# Tuning a nanobody against a CBS domain protein

The target was a CBS domain-containing protein from Myxococcia. The site combined a stretch of strands with neighboring loops and part of a helix, mixing hydrophobic and charged side chains.

Target sequence: MSSSDRPIRDFMTPSVHTISMESTLPEARNLMQEHGIRHLPVLDEGKLVGLLSDRDLARLEGFPMVDFNLVSVPDAMSEQPYVVSPDTAALEVVRTMRDQRYGSAIVTEAGKVVGVFTTTDALRALADEWS

Starting nanobody: QVQLVESGGGLVQAGGSLKVSCAASGRHFNLLHMAWFRQAPGKEREFVSGISRGSSTYYADSVKGRFTISRDNTKNTVSLQMDSLKPEDTAVYYCAAVYTIDESPYEPDDYKYWGQGTQVTVSS

All structures and outcomes here came from computational predictions of the interface, and no affinity was measured. Numbering runs sequentially along each chain rather than following an antibody scheme. Each round mutated the current lead and was judged against it.

## CDR2 and the target backbone

The first round tried Arg53→Trp in the nanobody's CDR2, and predicted affinity fell sharply. The arginine had hydrogen-bonded to the backbone of target Val49 and Glu79, whereas the mutant could not be placed reliably on the target. Arginine carries several hydrogen-bond donors on a flexible arm, which a rigid indole probably could not replace.

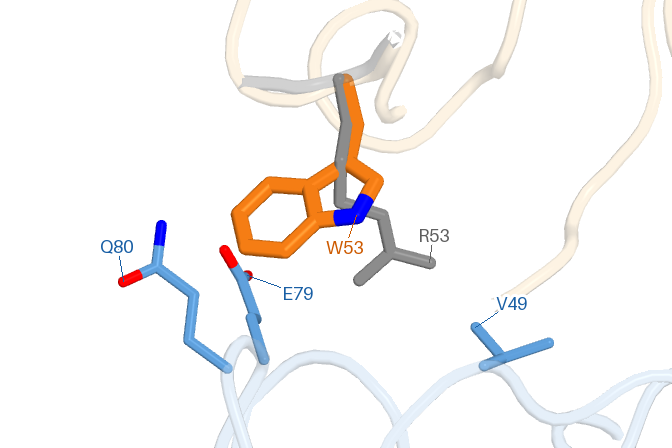
Arg53→Trp overlaid on the lead's pose, with the old side chain gray, the new one orange, and target Val49, Glu79 and Gln80 blue. Dashes in these pictures mark polar contacts in a single prediction; the description keeps to bonds found in a majority of the models.

## The contact faces of CDR1 and CDR3

His28→Arg/Ile101→Leu was predicted to impair binding. Arg28 kept the histidine's contact with target Pro74 and added salt bridges to Asp75 and Glu79. Leu101 retained the backbone hydrogen bond to target Leu48 and the packing against Leu48 and Pro81, and also reached Val49. These added contacts did not explain the decline, and neither mutation was tested alone.

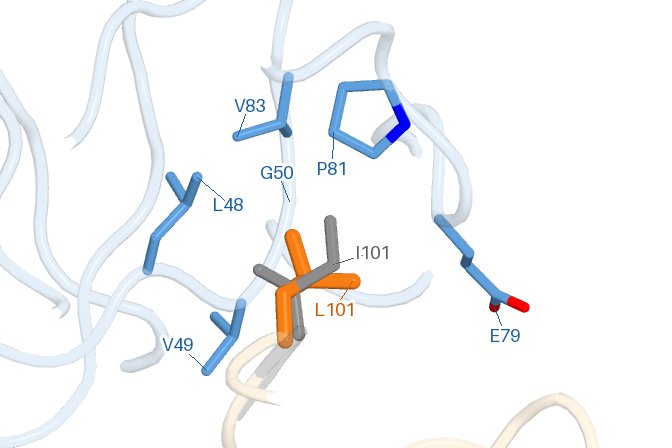
Ile101→Leu beside target Leu48, Val49 and Pro81.

With Thr100→Trp, predicted affinity was lower. The threonine had only grazed target Lys47, Leu48 and Val49, while the tryptophan hydrogen-bonded to Asp44 and lay against Asp44, Glu45 and Lys47. Other contacts appeared elsewhere, but binder Val98 lost its packing with target Lys47, as did binder Tyr99 with Asp44. The large ring may have gained its place at its neighbors' expense.

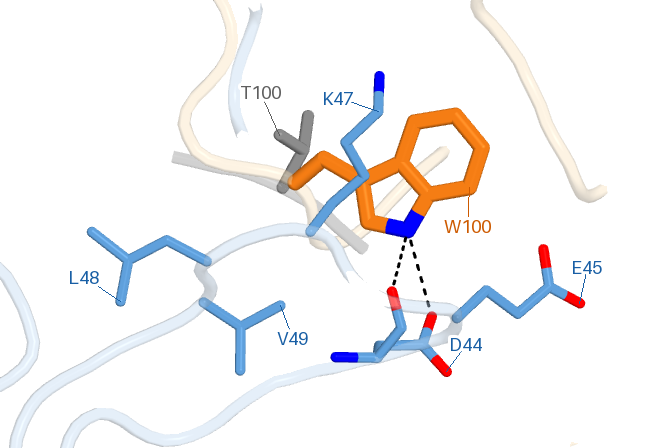
Thr100→Trp near target Asp44, Glu45 and Lys47.

Next came Arg27→Lys/Tyr99→Met, which was expected to hurt binding badly. In the lead, Arg27 formed a salt bridge with target Asp75, and Tyr99 rested against Met21 and Asp44. The variant had no dependable binding geometry. Lysine preserved the charge while methionine gave up the aromatic ring, making position 99 a plausible but unproven cause.

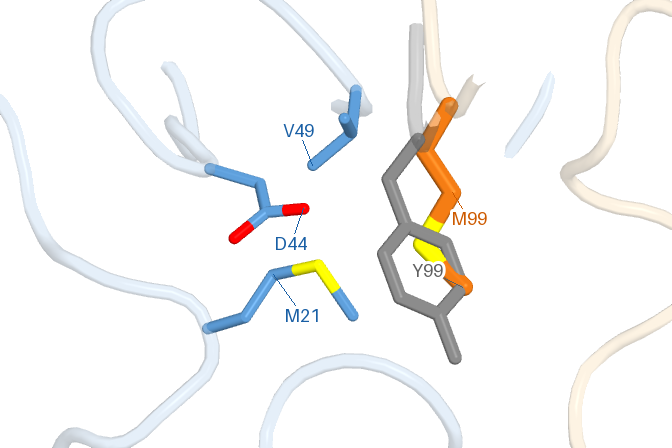
Tyr99→Met with target Met21, Asp44 and Val49.

For Tyr99→Val/Ile101→Phe, predicted affinity fell steeply, and the nanobody's placement became uncertain. Valine may have been too short to cover target Met21 and Asp44, while phenylalanine may have crowded the Leu48 and Pro81 patch. The starting design remained the current lead.

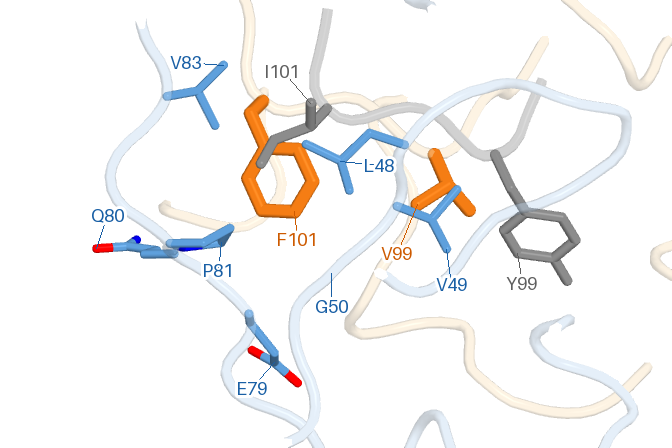
Tyr99→Val/Ile101→Phe, with target residues including Leu48, Val49 and Pro81.

## In and around CDR3

Pro105→Leu was predicted to improve binding and was carried forward. Neither side chain made a lasting contact with the target, so contacts did not explain the gain. Proline restricts the backbone, and replacing it may have let CDR3 settle into a more suitable shape.

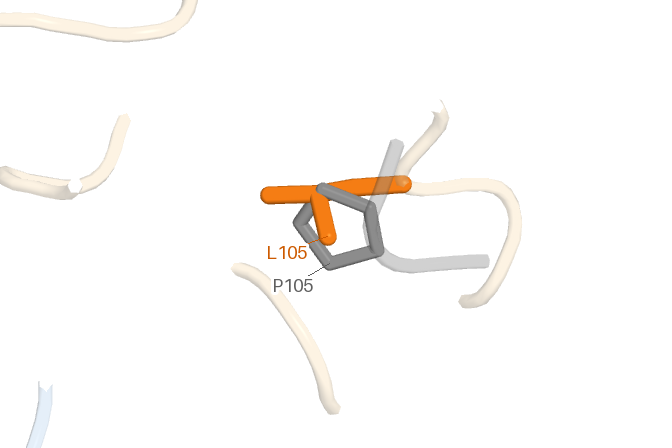
Pro105→Leu in CDR3, with no target residue near enough to draw.

When His33→Leu/Ile101→Val was added, predicted affinity rose, and this variant became the current lead. Position 33, in CDR1, had no consistent target contact before or after. Val101 kept the backbone hydrogen bond to target Leu48 and the packing with Leu48 and Pro81, and both it and binder Tyr99 now touched Val49. A compact, β-branched residue may suit pairing with this strand, although either mutation could have supplied the gain.

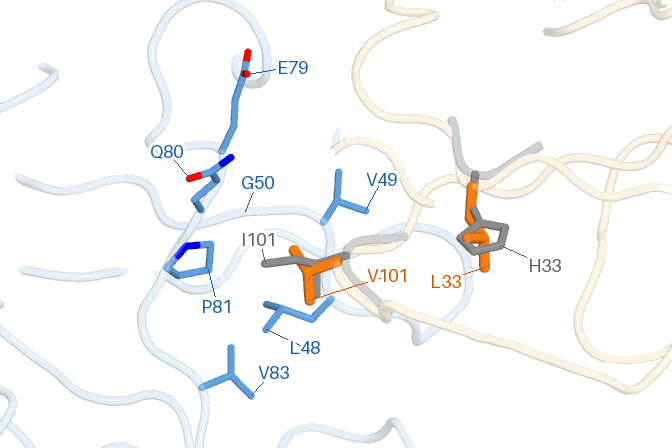
His33→Leu/Ile101→Val, with target residues including Leu48, Val49 and Pro81.

The following round combined Tyr99→Val/Asp110→Trp, and predicted affinity was far lower. Tyr99 had covered target Met21, Asp44 and Val49, whereas Asp110 had only brushed Lys47. No trustworthy complex emerged. Losing the tyrosine was a likely cause, though the added bulk and lost charge at 110 could also have mattered.

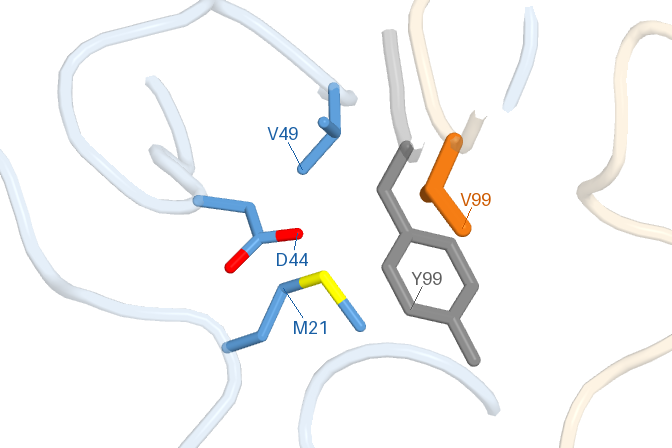
Tyr99→Val facing target Met21, Asp44 and Val49.

Tyr99→Trp/Val101→Leu was predicted to impair binding severely. Trp99 still met target Met21 and Asp44 but lost Val49. Leu101 kept the valine's contacts, and binder Lys112 gained a salt bridge to target Asp44. Such modest changes did not account for so large a drop, but enlarging both side chains may have strained the fit.

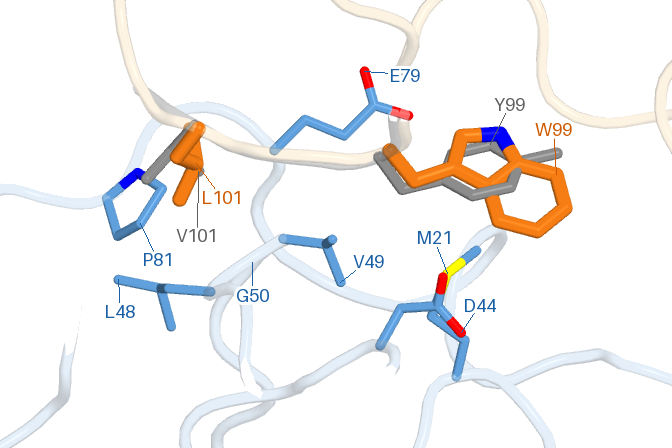
Tyr99→Trp/Val101→Leu alongside target Met21, Asp44, Leu48, Val49 and Pro81.

## Basic side chains across the loops

Under His28→Lys/Arg53→Leu, predicted affinity fell a long way, leaving no reliable model of the complex. His28 had leaned against target Pro74, and Arg53 had bonded to the backbone of Val49 and Glu79. Leucine's side chain cannot donate hydrogen bonds, which offered one explanation without ruling out a role for Lys28.

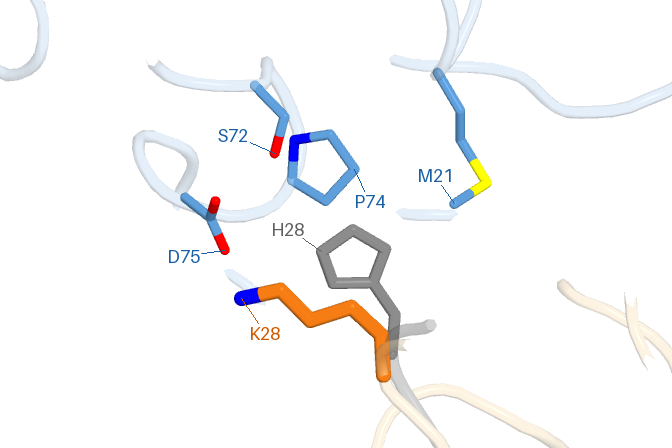
His28→Lys overlaid on the lead's pose, near target Ser72, Pro74 and Asp75.

Lys112→Val was expected to hurt binding greatly. The lysine had lain against target Glu45 and formed a salt bridge with it, and the mutant could not be positioned with confidence. Short, neutral valine presumably lacked both the reach and the charge for this acidic partner.

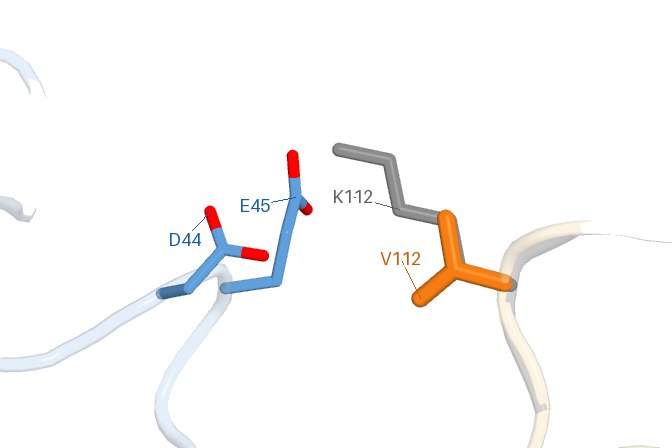
Lys112→Val overlaid on the lead's pose, beside target Asp44 and Glu45.

## CDR3 along the target strands

With Tyr99→Ser, predicted affinity was much lower. Where tyrosine had packed against target Met21, Asp44 and Val49, serine only skimmed those residues and Lys47. This round isolated position 99 and suggested that a hydroxyl was not enough without the ring's surface and reach.

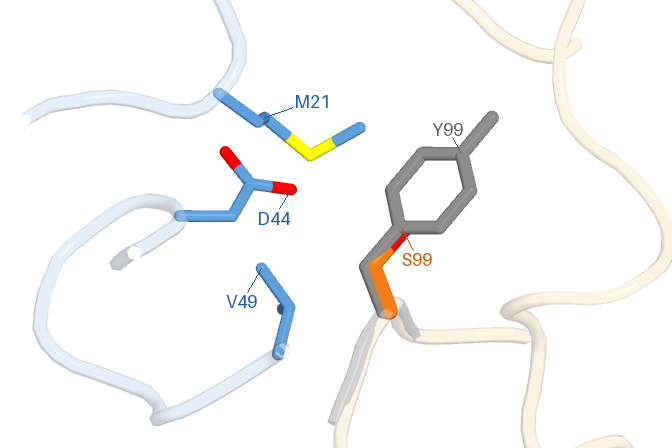
Tyr99→Ser with target Met21, Asp44 and Val49.

Thr100→Val was predicted to impair binding. In the current lead, Thr100 rested against target Lys47, and valine did the same, so the contacts gave no explanation. Because the two are similar in shape, the threonine's polar hydroxyl may have been the useful feature.

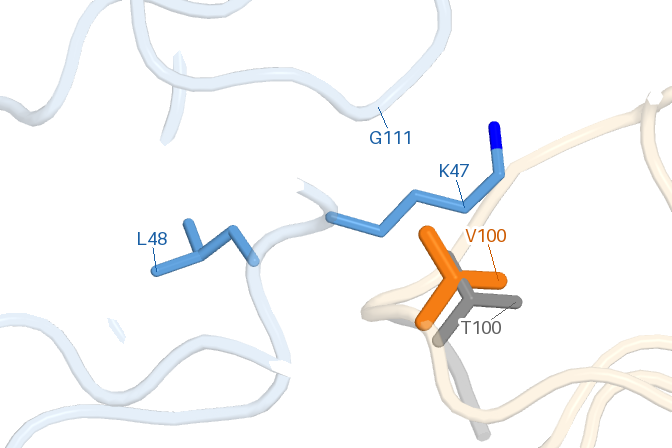
Thr100→Val near target Lys47, Leu48 and Gly111.

## CDR2 beside target Val49 and Glu79

After Arg53→Gly, predicted affinity fell heavily, and the binding geometry was unresolved. Glycine had no side chain with which to reach the backbone of target Val49 and Glu79, and it may also have loosened the loop.

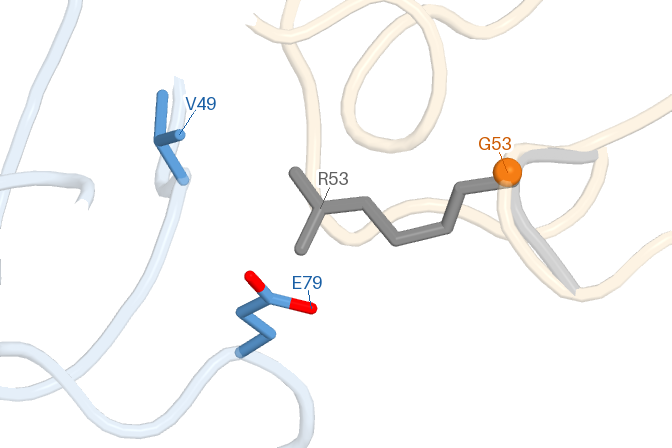
Arg53→Gly overlaid on the lead's pose, with target Val49 and Glu79.

Arg53→Thr was expected to hurt binding severely, and it too gave no dependable complex. Threonine can donate a hydrogen bond but was probably too short to reach the same backbone. Aromatic, aliphatic, tiny and polar replacements had all appeared in poorly faring variants, consistent with a need for both length and donors.

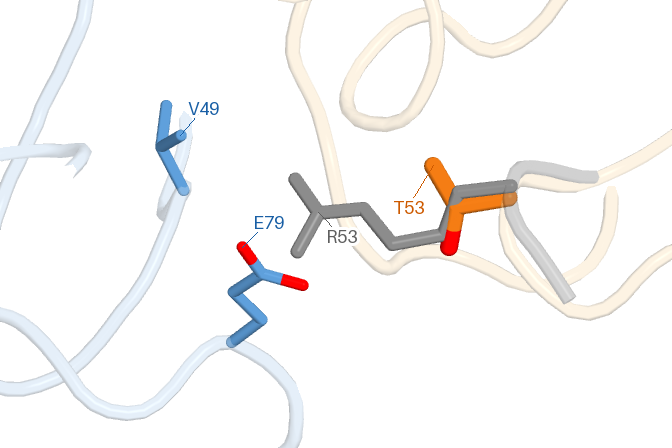
Arg53→Thr overlaid on the lead's pose, with target Val49 and Glu79.

## What this target wants from a binder

The best design carried His33→Leu/Ile101→Val/Pro105→Leu. Its predicted affinity was far higher than the starting design's, and its interface was modelled with confidence.

Final nanobody: QVQLVESGGGLVQAGGSLKVSCAASGRHFNLLLMAWFRQAPGKEREFVSGISRGSSTYYADSVKGRFTISRDNTKNTVSLQMDSLKPEDTAVYYCAAVYTVDESLYEPDDYKYWGQGTQVTVSS

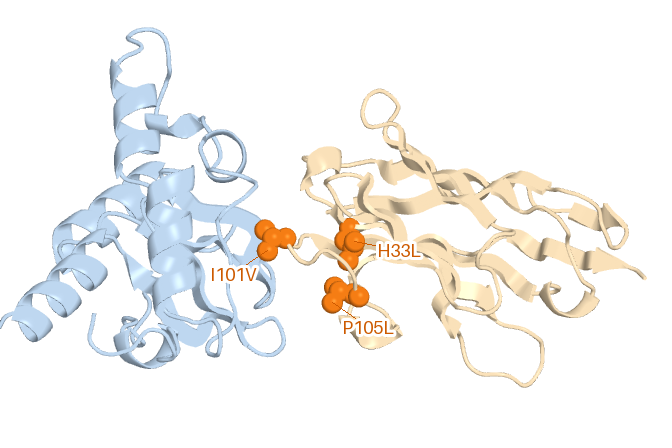
The final complex, with the target pale blue, the nanobody pale orange and the side chains that differ from the start as orange spheres.

The predictions favored keeping binder Arg53 to hydrogen-bond with the backbone of target Val49 and Glu79, Tyr99 to lay its ring over Met21, Asp44 and Val49, and Lys112 to pair its charge with Glu45. Along the target strand, they favored small, polar Thr100 against Lys47 and compact, hydrophobic Val101 bonded backbone to backbone with Leu48. In CDR1, His28, Asn30 and Leu31 covered the target's Pro74, Met77 and Glu79 region, though their individual importance was untested.

Away from direct contact, leucine was favored over proline at 105, while Leu33 was supported only together with Val101. The predictions argued against replacing Arg53, Tyr99 or Lys112, and variants with bulkier residues at 100 or 101 all fared worse, even when they made new contacts.